# A nanobody against phosphoglycerate mutase

The starting design was a nanobody modeled with all three CDR loops against phosphoglycerate mutase from Eubacteriales. All structures and binding effects described here were computed, and none has been checked by experiment.

Target sequence: MKVIFIRHGEPNYTPCDERGFIGHGRALAPLSELGIVQAEKVALNSILSKSEIIVSSPYPRALQTAAIISRETGIKLNVEMDLREWEPDKTFQFKSSEEADTLYQDFCNCKGIYPKDEKRNWEEIDEIIDRINPVIHFYYKERYEKIIVVAHGGIIRRFTGEAKVQYCTPYSINYCGSFECFKWID

Starting nanobody: QVQLQESGGGLVQAGGSLKLSCTASGLFEDPDVSGWFRQIARKKREFVASISWSGGSKNYLDSVKGRFIISRDDAKNTLYLQMNSLKPEDTAVYYCAAADDDFFPRSSSLYTYWGQGTQVTVSS

Folding the sequences together gives this model.
Amino acid sequence: MKVIFIRHGEPNYTPCDERGFIGHGRALAPLSELGIVQAEKVALNSILSKSEIIVSSPYPRALQTAAIISRETGIKLNVEMDLREWEPDKTFQFKSSEEADTLYQDFCNCKGIYPKDEKRNWEEIDEIIDRINPVIHFYYKERYEKIIVVAHGGIIRRFTGEAKVQYCTPYSINYCGSFECFKWID
Amino acid sequence: QVQLQESGGGLVQAGGSLKLSCTASGLFEDPDVSGWFRQIARKKREFVASISWSGGSKNYLDSVKGRFIISRDDAKNTLYLQMNSLKPEDTAVYYCAAADDDFFPRSSSLYTYWGQGTQVTVSS
């Protein structure tokens, strides 16, 4: 099965930031005007030809990108909760920008892997891989030959190895029942 | 190789203004986020301001909000920080930075590319 990974277009965080939306409230951000144009442009890319389904993260920035691609191509759109971005707090309870920054710094300092005999609230890299693989495998078992996956930089780099994942840039990978996945990328 | 270069630092009286510039060279075209950080003595770098690629999303440290203005000129590949109503507490080395990701723009860990820094000194 061919998988086309696409990162969402540029988000507009200003409405969230001005209202003091913290933690997961910042995920409500829509696409910017540029983000909409980026999604419209990638929808015309010939690499998407003969794709059978678009599978999107539920986050508005990803889902809006996927909806634009679906409108321009006529390809059916499904939402998959487990395509969501890296989770800074698996309890969904962090309450400040300072707390979120601390969680992200710890994730980076640990290179995405818990220290021996320690636990954290942030999602490990292996936990990301473990929730994405079943989603892709479902479409593989359903006999899809080509799918589009609209997701996030923290997700896509685990499967592509790209240090920089550009907005609305397609990356094609063959899925033969498993992926070669990437740990921490410097 | 991406190289960031700050300019426009110097000595200024309290209440004065400075405009910092940061130019990028190399194969660095489209950062998700660009920002300014500052460092006082041997402390960790403090977030000052960030801007998204399109300029549609801006963030400021609370103590500089309304005094500092971050902007960019895409044609010149230049990031700016207009600093108005400067206070002695704003005295620091100012760094420009750029990130290939858009997670937490206030976190210094987001930023992959850093400039050399420019000194800003605000006298009483």

Residues are numbered sequentially along each chain, not by an antibody scheme. In CDR1, Asp32 formed a salt bridge with the target's Arg7. CDR2 lay along the target's Glu10 and Thr14, held by hydrogen bonds. CDR3 brought Asp100, Asp101 and Asp102 to the target's Lys164, Arg157 and Arg7, respectively, and set Phe103 and Phe104 against the target's helical Tyr104.

Each variant was made from the best design so far, the working design, and compared with it.

## The middle of CDR3

With Phe103→Tyr, the nanobody was predicted to bind much more tightly. The phenylalanine had packed against the target's Glu85 and Tyr104. Tyrosine kept that packing, reached Trp86, and hydrogen-bonded to Glu85 and the backbone of Gly154. The new hydroxyl probably found polar partners that a bare ring had left unused. Although the binder's Trp53 lost contact with the target's Leu34, this variant became the working design.

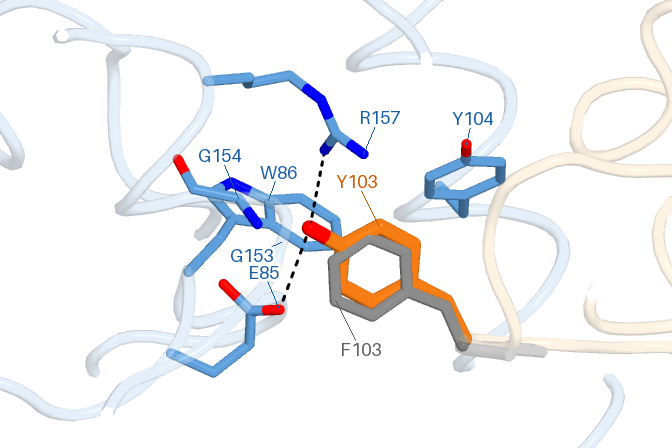
Phe103→Tyr, with the old side chain in gray, the new one in orange and target residues in blue, including Glu85, Trp86, Tyr104 and Gly154. In every panel, a dashed line is a polar contact in that particular model; a bond that most other predictions lack is treated as absent in the text.

Predicted affinity fell with Asp101→Ile, also in CDR3, and the mutation was dropped. Isoleucine packed against the target's Tyr104 but could not keep the aspartate's salt bridge to Arg157. Nearby, the binder's Tyr103 lost its hydrogen bond to the target's Glu85, and Asp102 came close to that same negative charge. The added packing apparently did not pay for the lost charge pair and the rearrangement around it.

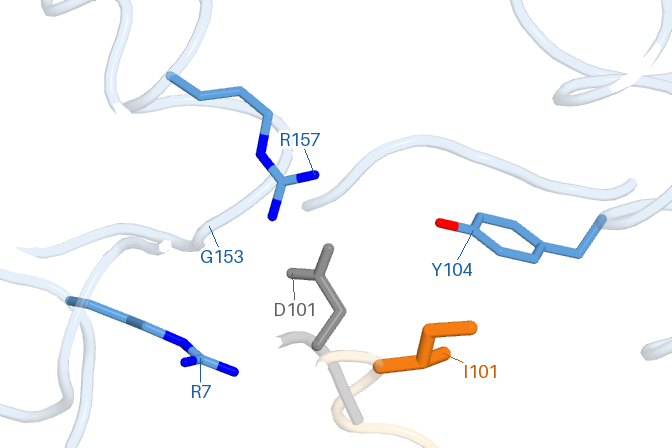
Asp101→Ile, shown with the target's Arg7, Tyr104 and Arg157.

## CDR2 at the Thr14 edge

A variant combining Gly56→Ala and Ser57→Asp came out ahead in the prediction. Alanine preserved the backbone hydrogen bond from position 56 to the target's Thr14. At 57, serine had bonded to the backbone of the target's Tyr13; aspartate kept that bond, added bonds to the backbone and side chain of Thr14, and packed against Asn12 and Tyr13.

A carboxylate is well suited to accepting hydrogen bonds from backbone amides and a threonine hydroxyl. Still, the mutations arrived together, so neither can be given the credit alone. Both entered the working design.

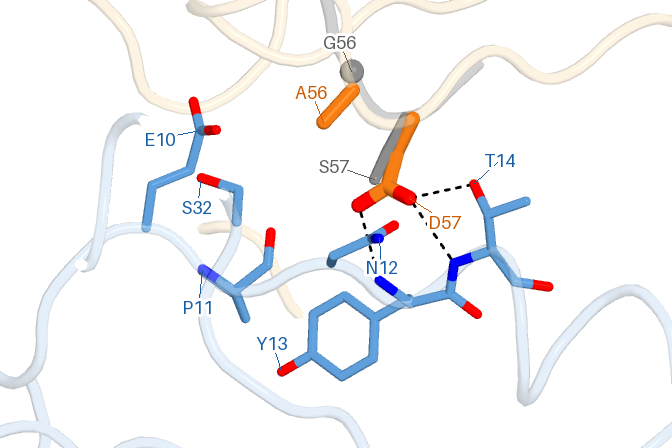
Gly56→Ala and Ser57→Asp beside the target's Asn12, Tyr13 and Thr14.

## The helix-facing end of CDR3 and the Glu10 site

Ser109→Asp, in CDR3, was predicted to weaken binding and was not kept. Serine had rested on the target's Tyr104 and Gln105, whereas aspartate packed against Cys108 instead. Contacts gained elsewhere, including a salt bridge from the binder's Asp101 to the target's Arg7, did not rescue it. One possible cost was placing a charge against an uncharged stretch of helix.

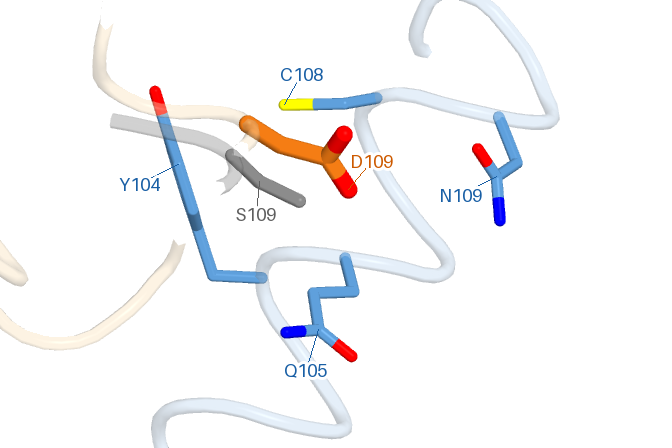
Ser109→Asp near the target's Tyr104, Gln105 and Cys108.

In CDR2, Ser54→Met sent predicted affinity down sharply and was discarded. Serine had hydrogen-bonded to the target's Glu10 through both backbone and side chain while packing against Leu34. The methionine variant could not be placed reliably on the target, so its contacts are unknown. Losing the hydroxyl and adding bulk in a close fit are both plausible causes.

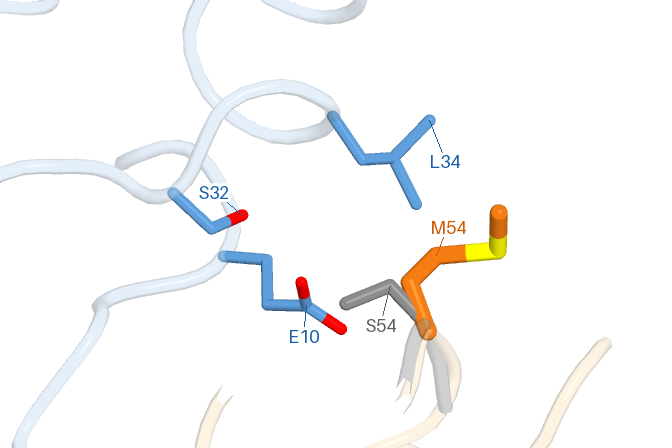
Ser54→Met with the target's Glu10, Ser32 and Leu34.

Back in CDR3, Leu110→Ile left predicted binding about the same. Either side chain packed against the target's Tyr104, and there were only modest shifts among neighboring contacts. This spot seemed to accept a hydrophobic group with either branching pattern. The working design kept leucine.

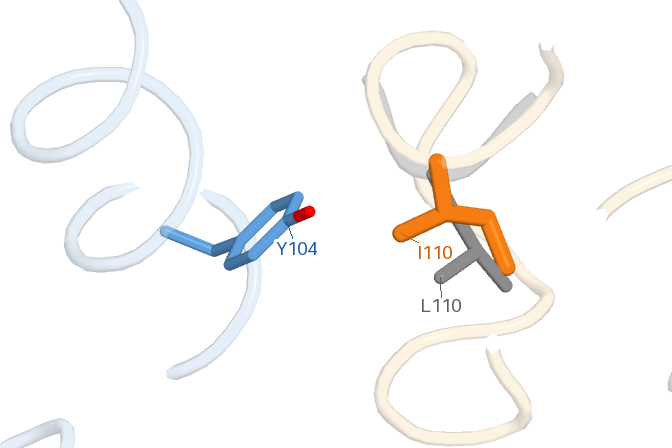
Leu110→Ile next to the target's Tyr104.

Ser107→Ala, in the same loop, was predicted to be tolerated, with no real gain or loss. Serine had hydrogen-bonded to the target's Asp101 in the starting model, but in the working design it merely packed there, and alanine did likewise. The hydroxyl therefore appeared dispensable, though serine stayed.

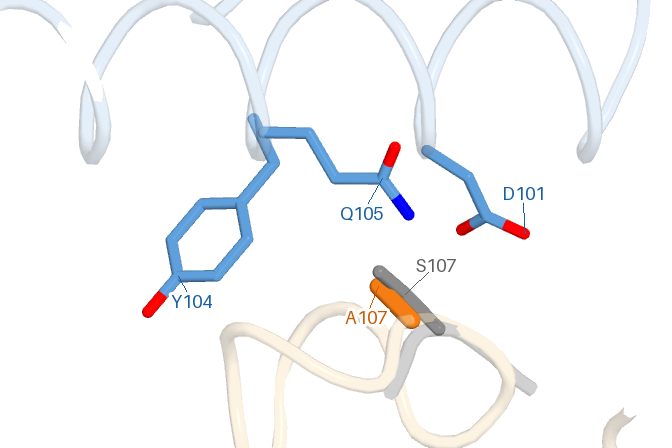
Ser107→Ala with the target's Asp101, Tyr104 and Gln105.

## Across the three loops

The CDR2 mutation Asp57→Pro was predicted to be very damaging and was set aside. Aspartate had hydrogen-bonded to the target's Tyr13 and Thr14, and without it no trustworthy binding arrangement emerged. Proline has no polar side chain and also restricts the backbone, so lost bonds, a distorted loop or both could have been responsible.

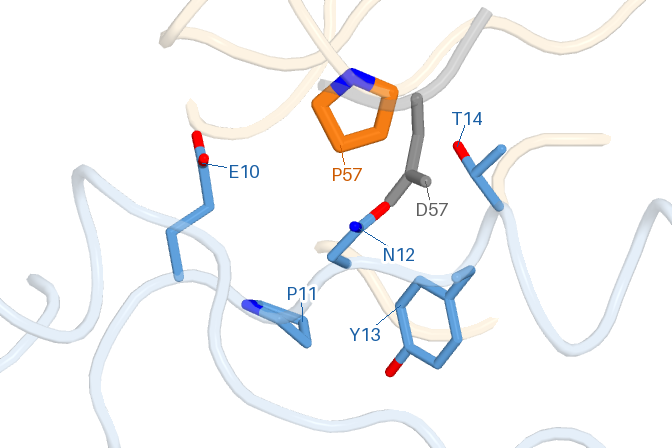
Asp57→Pro alongside the target's Asn12, Tyr13 and Thr14.

Phe104→Asn, in CDR3, came out behind in the prediction, so phenylalanine remained. Its ring had packed against the target's Pro88, Ala100 and Tyr104. The smaller, polar asparagine only grazed the target's Ser97, Ala100 and Asp101, and the neighboring binder residue Tyr103 lost its packing on Glu85. This largely nonpolar patch seemed to need a substantial hydrophobic side chain to cover it.

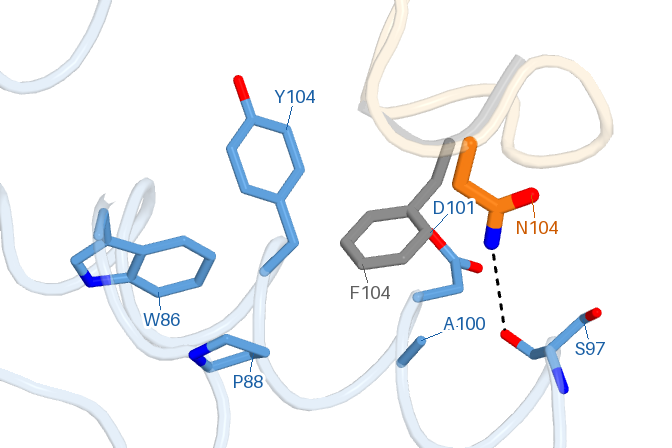
Phe104→Asn among the target's Pro88, Ser97, Ala100, Asp101 and Tyr104.

With Asp32→His in CDR1, the nanobody was predicted to bind far more weakly, and the mutation was rejected. Aspartate had paired with the target's Arg7 and packed against Tyr167. The histidine variant gave no dependable model of the complex. Histidine is bulkier and lacks the negative charge, which suggests that the acidic partner for Arg7 was an important anchor.

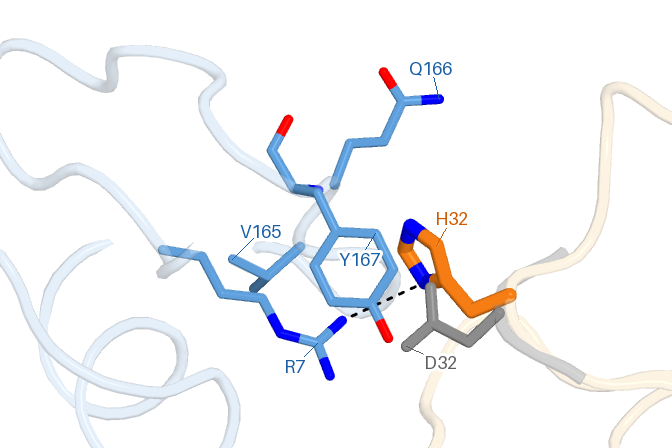
Asp32→His with the target's Arg7, Gln166 and Tyr167.

## The Lys164 loop and its surroundings

Asp100→Phe, in CDR3, was predicted to be advantageous and joined the working design. Aspartate had packed against the target's Lys164 and formed a salt bridge with it; phenylalanine kept only the packing. Meanwhile CDR1 adjusted. The binder's Glu29 took over the salt bridge and packed against the target's Gln166, and Asp30 moved its backbone hydrogen bond from Lys164 to Gln166.

Lysine offers a long hydrocarbon stem as well as a charged tip. A reasonable reading is that the ring covered the stem while Glu29 satisfied the charge.

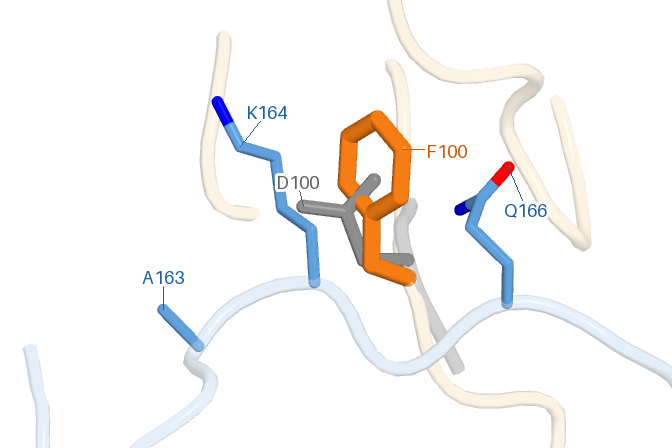
Asp100→Phe near the target's Ala163, Lys164 and Gln166.

When Phe100→Tyr and Ser109→Asp were made together in CDR3, predicted affinity fell, and neither was carried forward. Tyrosine still packed against the target's Lys164, but the binder's Glu29 lost its packing there and Asp30 its bond to Gln166. At 109, aspartate kept serine's contacts with the target's Tyr104 and Cys108 but lost Gln105. Since Ser109→Asp had already been unfavorable alone, it may explain the decline, and the effect of Tyr100 remained unresolved.

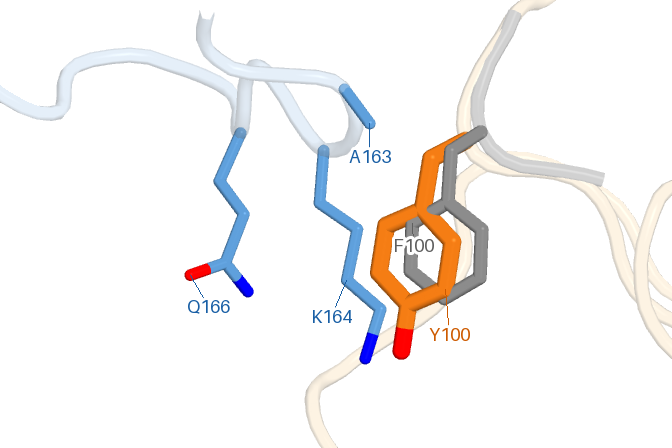
Phe100→Tyr with the target's Ala163, Lys164 and Gln166.

## CDR2 and the helix contact

The variant carrying Asp57→Ile came out far behind in the prediction and was not retained. Isoleucine packed against the target's Asn12 but made none of aspartate's hydrogen bonds to Tyr13 and Thr14. The binder's Ala56 also lost its bond to Thr14, and in CDR3, Asp101 lost its salt bridge to the target's Arg157.

Removing a negative charge from near the target's Asp17 was evidently no compensation. Taken with the proline result, this pointed to a need for side-chain hydrogen bonding at position 57.

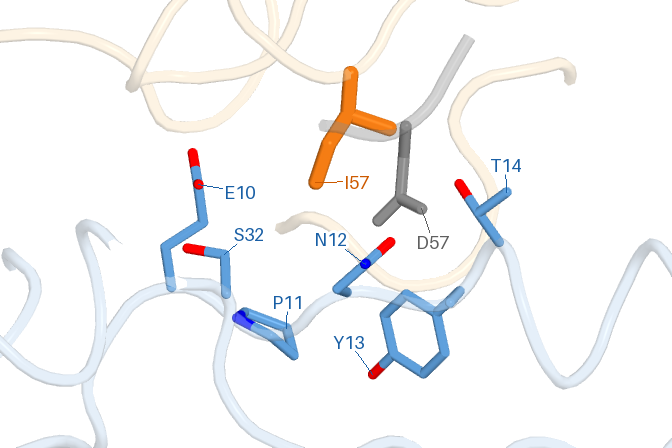
Asp57→Ile beside the target's Asn12, Tyr13 and Thr14.

Ser109→Val, in CDR3, made no appreciable difference to predicted affinity, and serine was kept. Valine packed against the target's Tyr104, Gln105 and Cys108, just as serine did. The hydroxyl thus seemed unnecessary, consistent with charge having been aspartate's problem here.

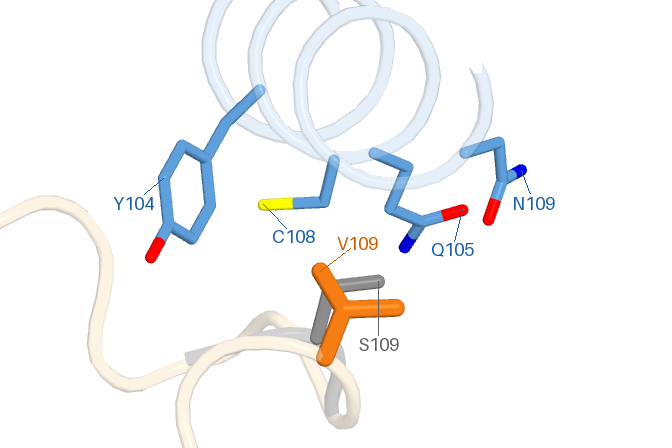
Ser109→Val with the target's Tyr104, Gln105 and Cys108.

Ser52→Pro, in CDR2, was predicted to bind much more weakly and was dropped. Both serine and proline made only slight contact with the target's Glu10, so the direct contacts did not explain the result. However, the adjacent Trp53 lost its backbone hydrogen bond to Glu10, and in CDR1, Glu29 and Asp30 lost their polar links to the target's Lys164 and Gln166. Proline may have reshaped the loop and shifted how the whole nanobody sat.

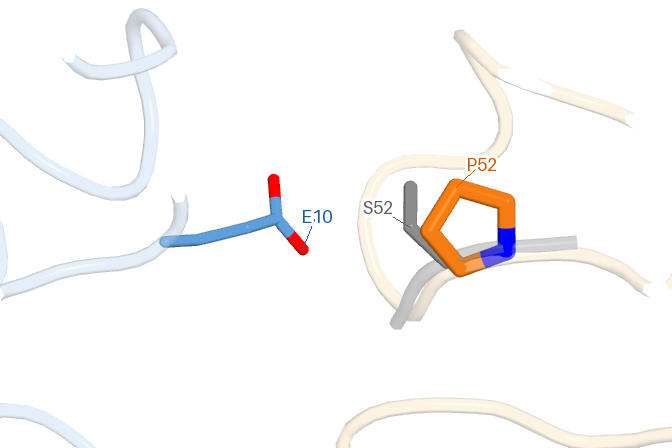
Ser52→Pro next to the target's Glu10.

## The resulting interface

The best design overall carried Gly56→Ala, Ser57→Asp, Asp100→Phe and Phe103→Tyr. It was predicted to bind much more tightly than the starting design, with a confidently modeled interface.

Final nanobody: QVQLQESGGGLVQAGGSLKLSCTASGLFEDPDVSGWFRQIARKKREFVASISWSGADKNYLDSVKGRFIISRDDAKNTLYLQMNSLKPEDTAVYYCAAAFDDYFPRSSSLYTYWGQGTQVTVSS

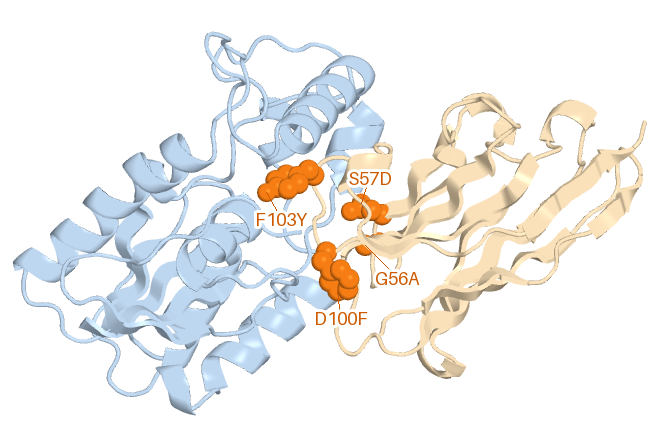
The whole final complex, with the target in pale blue, the binder in pale orange and side chains that differ from the start as orange spheres.

The predictions favored acidic binder residues facing the target's arginines: Asp32 at Arg7, joined by the unvaried Asp102, and Asp101 at Arg157. They favored aromatic side chains in CDR3, with Tyr103 both packing and hydrogen-bonding near the target's Glu85 and Gly154, and Phe104 covering the patch around Pro88. At the target's Lys164, they preferred Phe100 for packing, with Glu29 supplying the opposite charge.

In CDR2, the models favored small polar side chains: Ser54 at the target's Glu10, and Asp57, accompanied by Ala56, at Tyr13 and Thr14. Binder positions 107, 109 and 110 were more forgiving, accepting the similarly sized, uncharged replacements tried. The predictions argued against proline at 52 or 57, hydrophobic replacements at 54, 57 or 101, histidine at 32, a small polar residue at 104 and a negative charge at 109.